Q: The target is glutamate 5-kinase: MKQEITQEIKQAFDGDLKDVVKDFTGRRVILSDDDWAVNDTQVLSTINYSGRGVFTGFHAYEIDNKTIMQQDTKLICLQSELTDTPQMNDSINQMKVMNISQDPAGICYFIQLRGTNGD

The starting nanobody is: QVQLQESGGGLVQPGGSLRLSCAASGFTLDDPFVYWVRQAPEKGLEWVSTIIPIFGIIYYKDSVKGRFTVSRDNAKNTLYLQMNSLKPEDAAQYYCATFIWRGGGAIEYRGQGTQVTVSS

Predicted complex (target, then binder):
Amino acid sequence: MKQEITQEIKQAFDGDLKDVVKDFTGRRVILSDDDWAVNDTQVLSTINYSGRGVFTGFHAYEIDNKTIMQQDTKLICLQSELTDTPQMNDSINQMKVMNISQDPAGICYFIQLRGTNGD
Amino acid sequence: QVQLQESGGGLVQPGGSLRLSCAASGFTLDDPFVYWVRQAPEKGLEWVSTIIPIFGIIYYKDSVKGRFTVSRDNAKNTLYLQMNSLKPEDAAQYYCATFIWRGGGAIEYRGQGTQVTVSS
């Protein structure tokens, strides 16, 4: 069931939807404090991941101008194609992850993104 | 104010047909995931069909393929489940469900359901 649905979505991403589906990169910055670093250098770790999805807007009935803003972007992506799990405060295509949800079957993530630079 | 209402259930003989409706109010049925599930006493909740409007995809559980058809009437903001060649194992309470973003998250909304009974 879950795998069958996932396969049909992948086929649509490769075919009928290829013009609207976009590759994306997610990035998470982790500040490391490593007491092995005898030279007192603090190591900043970065996790990168990738996926495919559709970037779209929120409907007017979803926008409250408090938590969900009109300029926010909704990313709908296939969980099985992600190379790591998105988390709050990650950067996806230079937009901050403000919230993450998923369907009941665990097939897609629905991600609220907000621009952070020049915005 | 967001509501889903299923209707169209009833008693039918094996091989018969029913059309279920899922009427939405307070939002549009163009969210990324709308689905039908059913619940029979022995089986718990069972997925039946999914429509993903943004992807333009409709897919079905294998046991209902070819017998059940999902359609949508955008003018009436209603989703339909046409059920043909009904079998006793199709008897269940049928629900439609979707997600609406509220307060920074997606919240599942589900109707009260409509009963389908198939008697031999």

A: Every structure and binding outcome here is computed rather than measured.

Q: Numbering sequentially along each chain, what does the binder edit F33Y do?

A: Computed binding stays about level, so the start remains the current lead. Either ring rests against target D103 and F110, and tyrosine also reaches P104.

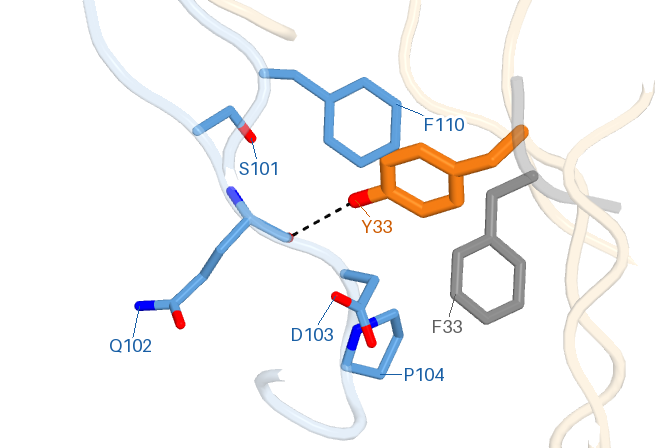
F33Y near target D103, P104 and F110, with the old side chain gray, the new orange and the target blue. Throughout, dashed lines are the polar contacts of just the one model drawn; only those that persist from model to model count as bonds in the text.

Q: What about I54F/Y59K/G104Y/E108W?

A: Predicted binding hardly moves, and the edits are not kept. Binder K59 adds salt bridges to target E4 and E8, and binder W108 meets target P104. However, position 54 loses target T56, so gains and losses may cancel.

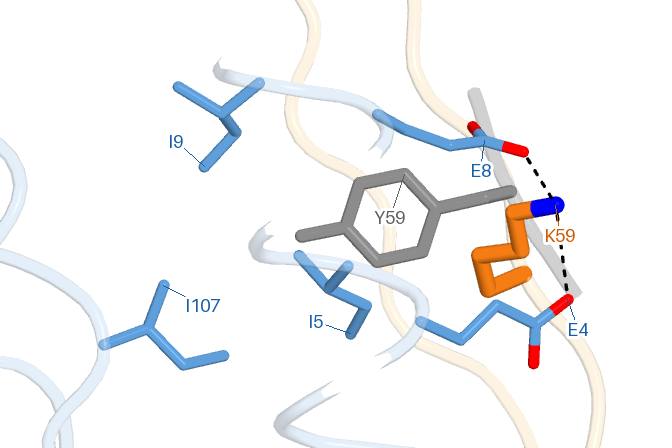
Y59K beside target E4, I5 and E8.

Q: And Y35Q/F55M/I57P/E108R?

A: This design is far less likely to bind, by the model. It has no reliable placement. In the current lead, F55 and I57 cover a hydrophobic target patch including I9, A12, F13 and L17. Proline might distort their loop, but no edit is isolated.

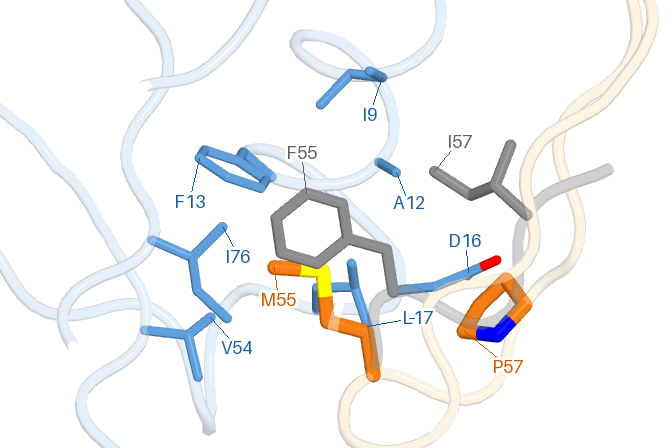
F55M/I57P near target I9, A12, F13 and L17.

Q: How does D30M/I54E/F55V fare?

A: Computed binding goes down, with the binder's position uncertain. Glutamate puts a charge where binder I54 meets target V54 and T56, and valine may be too short to replace F55 in the neighbouring patch.

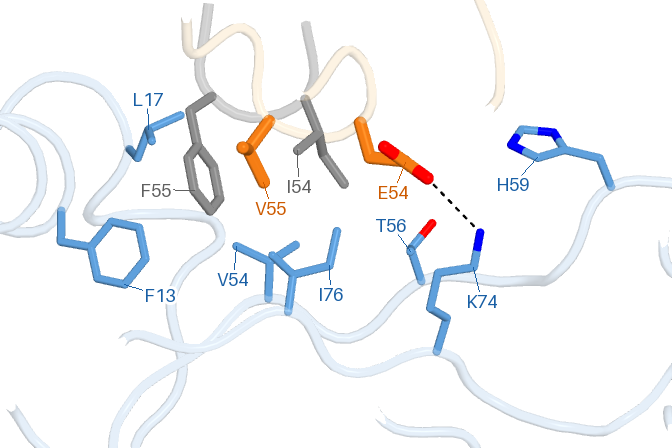
I54E/F55V near target L17, V54, T56 and I76.

Q: What happens with G26R/G105E?

A: Predicted binding is essentially unchanged, and the start stays the current lead. Before and after, these positions only graze target Y61 and N99, respectively.

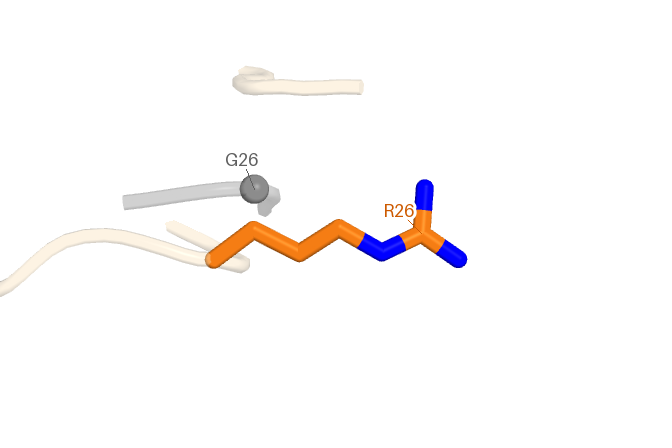
G26R, with no target residue close enough to draw.

Q: And D31N/F99M/W101F?

A: This design is predicted to bind much more tightly and becomes the current lead. Binder N31 removes a negative charge near target E62, plausibly easing repulsion. In CDR3, the smaller F101 keeps tryptophan's place against target F58, I68 and F110, while M99 gives up contact with target P104. The credit cannot be divided among the three.

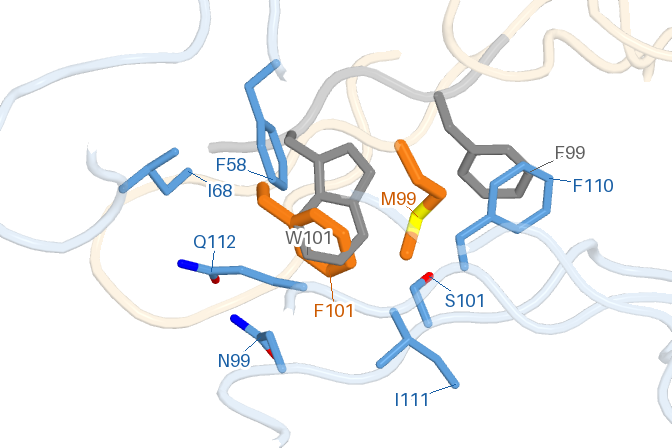
F99M/W101F near target F58, I68, S101 and F110.

Q: What does P32F/F33Y/F55L/G105N do on top of that?

A: Computed binding goes up, making this the current lead. In CDR1, F32 lies against target Y61 and E62, and Y33 hydrogen-bonds to target S101 and the Q102 backbone. Binder L55 covers less of the hydrophobic patch but retains target L17, V54 and I76. Since F33Y alone is neutral in the starting design, any benefit from it probably depends on its surroundings.

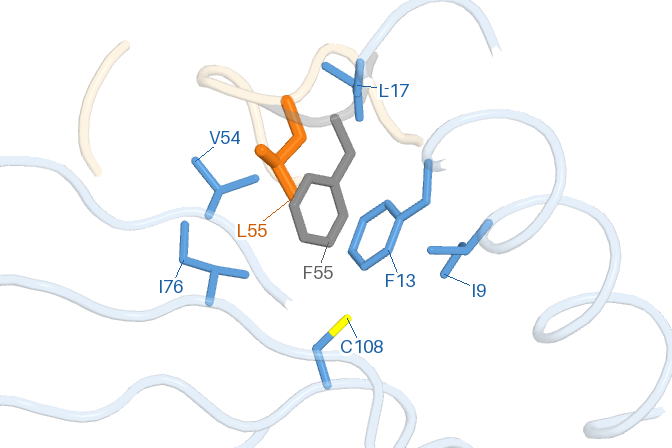
F55L among target F13, L17, V54 and I76.

Q: How about N31D/I52L/F101W/A106L?

A: Predicted binding falls sharply, and no dependable complex emerges. Aspartate restores a charge where binder N31 hydrogen-bonds to target H59. Tryptophan, though accommodated at the start, may now crowd the site that binder F101 fills.

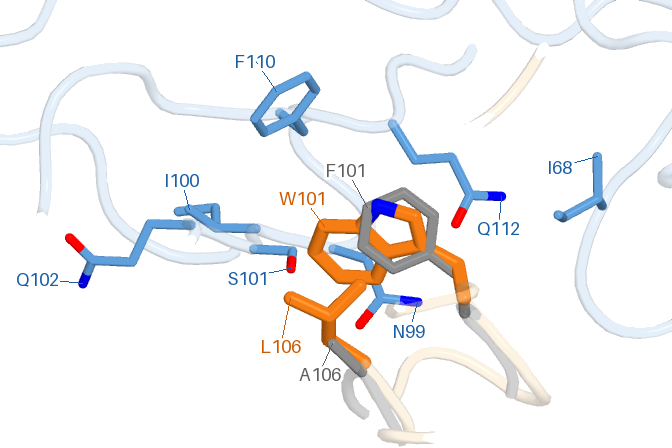
F101W/A106L laid onto the earlier design's pose, near target I68, N99 and S101.

Q: And Y33F/I57Y/G103F/G104S?

A: By the model, binding is far less likely. The new contacts cannot be trusted, but phenylalanine lacks the hydrogen-bonding hydroxyl of binder Y33. Replacing the glycines might also strain CDR3, where G103 makes a backbone hydrogen bond to target T67.

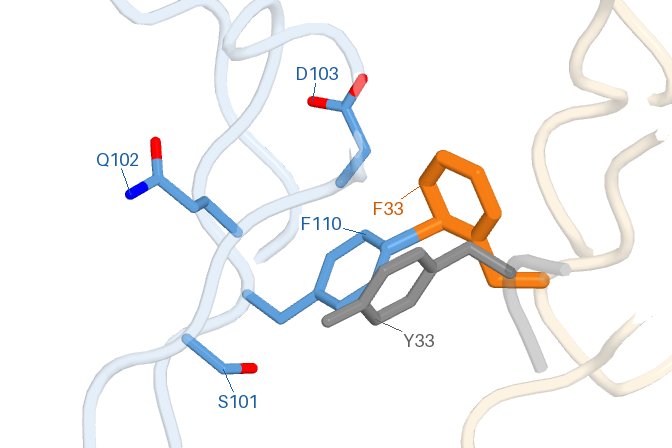
Y33F beside target S101, Q102 and D103.

Q: What comes of Y59F/F101W?

A: It is predicted to bind much more weakly, without a settled pose. Binder position 59 loses the hydroxyl that bonds to target D103, and position 101 grows bulkier again. Either could be responsible.

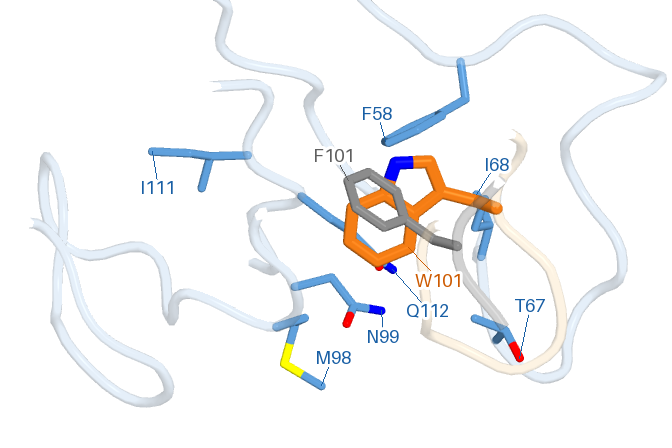
F101W laid onto the earlier design's pose, near target F58, I68 and Q112.

Q: And Y59A alone?

A: Computed binding drops steeply. Binder Y59 lies against target I5, I9 and I107 and hydrogen-bonds to D103, whereas alanine meets only target E8. The binder shifts, and its Y33 loses the bond to target S101, suggesting that Y59 steadies the wider interface.

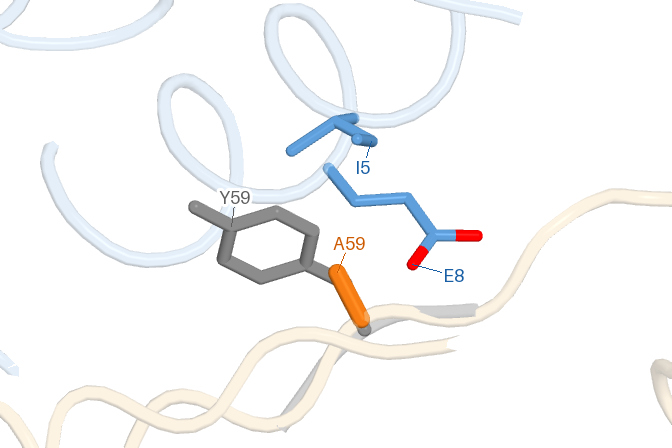
Y59A near target I5 and E8, with the old binder laid onto the new pose.

Q: What does I57L/M99N do?

A: The design is predicted to bind more tightly and takes over as the current lead. Binder L57 keeps target I9 and adds L17, so leucine's shape may suit this patch better. Position 99 only brushes the target either way, though its contribution cannot be excluded.

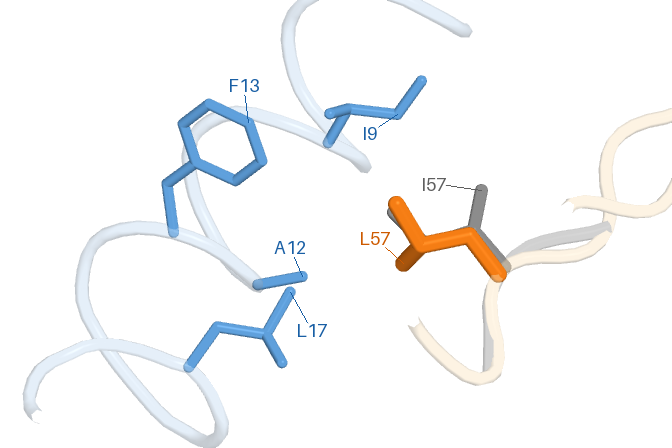
I57L beside target I9 and L17.

Q: How does T28I/Y33Q/I52Y/L55K turn out?

A: Computed binding goes far down, leaving no credible arrangement. Lysine brings a charge to hydrophobic target L17, V54 and I76, and glutamine removes the binder ring lying against target F110. Both are plausible costs.

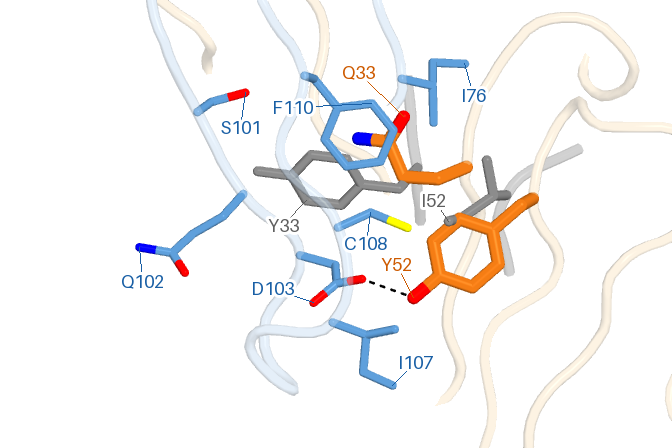
Y33Q/I52Y near target D103, C108 and F110.

Q: And F32R/Y33T/L55T/Y59M?

A: The model makes this design much less likely to bind and cannot place it reliably. The binder gives up aromatic rings at 32, 33 and 59 along with L55, probably stripping away much of its nonpolar packing.

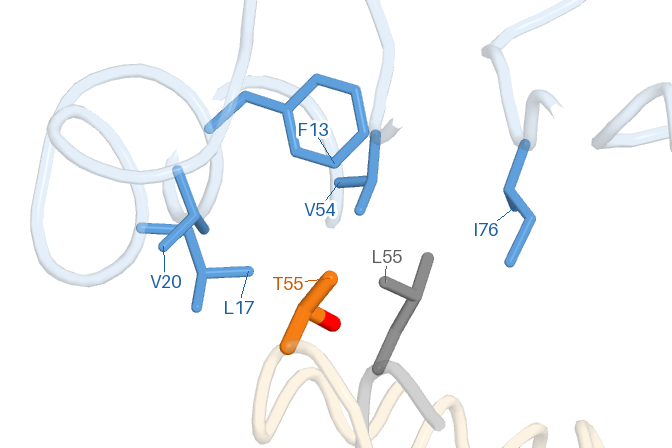
L55T near target L17, V54 and I76.

Q: What about Y33F/N99A?

A: Predicted binding is much weaker. Binder F33 still touches target D103 and F110, but the hydrogen bonds to S101 and Q102 vanish, as does binder T50's bond to target D103. The missing hydroxyl is the likelier cause, since binder N99 has little contact to lose.

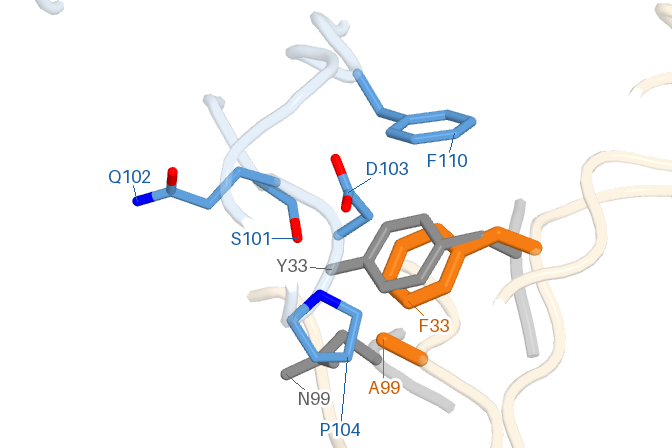
Y33F/N99A near target S101, Q102, D103 and F110.

Q: And N31I/R102G?

A: Computed binding holds steady, so the current lead stays. Binder position 31 trades a backbone hydrogen bond to target K74 for contact with E62. Binder R102 only skims target T67, which may explain why its side chain seems dispensable.

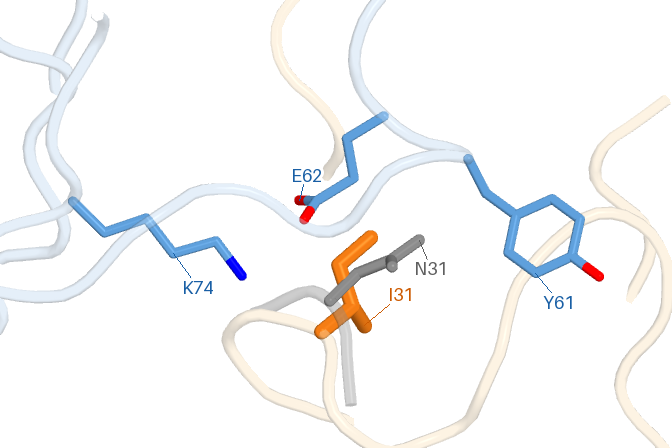
N31I near target Y61, E62 and K74.

Q: What does N105H do?

A: Binding becomes more likely, by the model, and this is now the current lead. Both residues make a backbone hydrogen bond to target N99. Binder F27 gains contact with target Y61, but the local contacts do not explain the improvement.

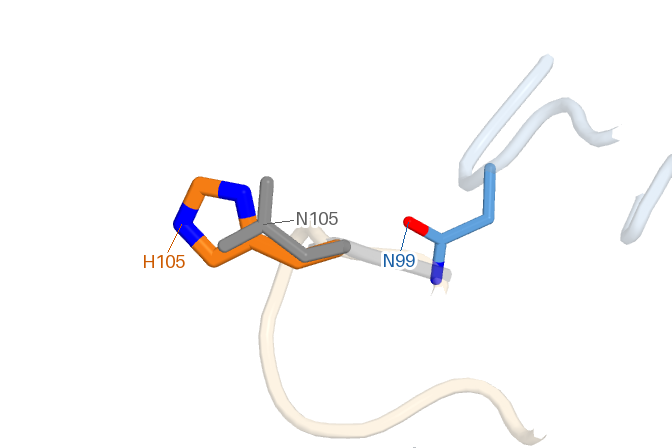
N105H beside target N99.

Q: And I52L/P53T/L55I?

A: The design is predicted to bind far more weakly. Binder position 52 keeps target F110, while 55 exchanges target I76 for L17. In CDR1, F27 and T28 lose their packing against target Y61, and F32 leaves target F58. Binder P53 has no lasting target contact, but replacing it may reshape CDR2.

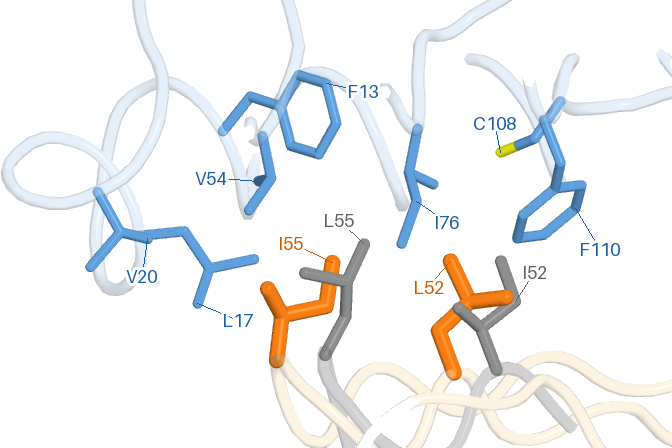
I52L/L55I near target L17, V54, I76 and F110.

Q: Which design is best overall?

A: The one carrying D31N/P32F/F33Y/F55L/I57L/F99N/W101F/G105H, predicted to bind far more tightly than the start: QVQLQESGGGLVQPGGSLRLSCAASGFTLDNFYVYWVRQAPEKGLEWVSTIIPILGLIYYKDSVKGRFTVSRDNAKNTLYLQMNSLKPEDAAQYYCATNIFRGGHAIEYRGQGTQVTVSS

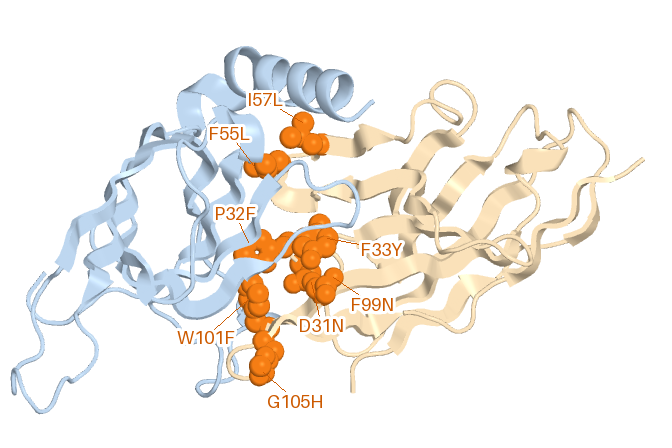
The final complex, with the target pale blue, the binder pale orange and side chains that differ from the start as orange spheres.

Q: What does this target want from a binder?

A: The predictions favor tyrosines at binder positions 33 and 59, combining ring packing with hydrogen bonds around target S101 to D103. They favor leucines at 55 and 57 for the hydrophobic patch of target I9, L17, V54 and I76. Phenylalanine suits binder position 32, which ends up against target F58 and F110, and position 101, against target N99 to S101 and Q112. An uncharged residue at 31 and histidine at 105 complete the preferred binder.

They disfavor alanine at 59 and, on evidence from combined edits, removing either tyrosine's hydroxyl, restoring tryptophan at 101, placing charges at 54 or 55, and adding or removing proline in CDR2.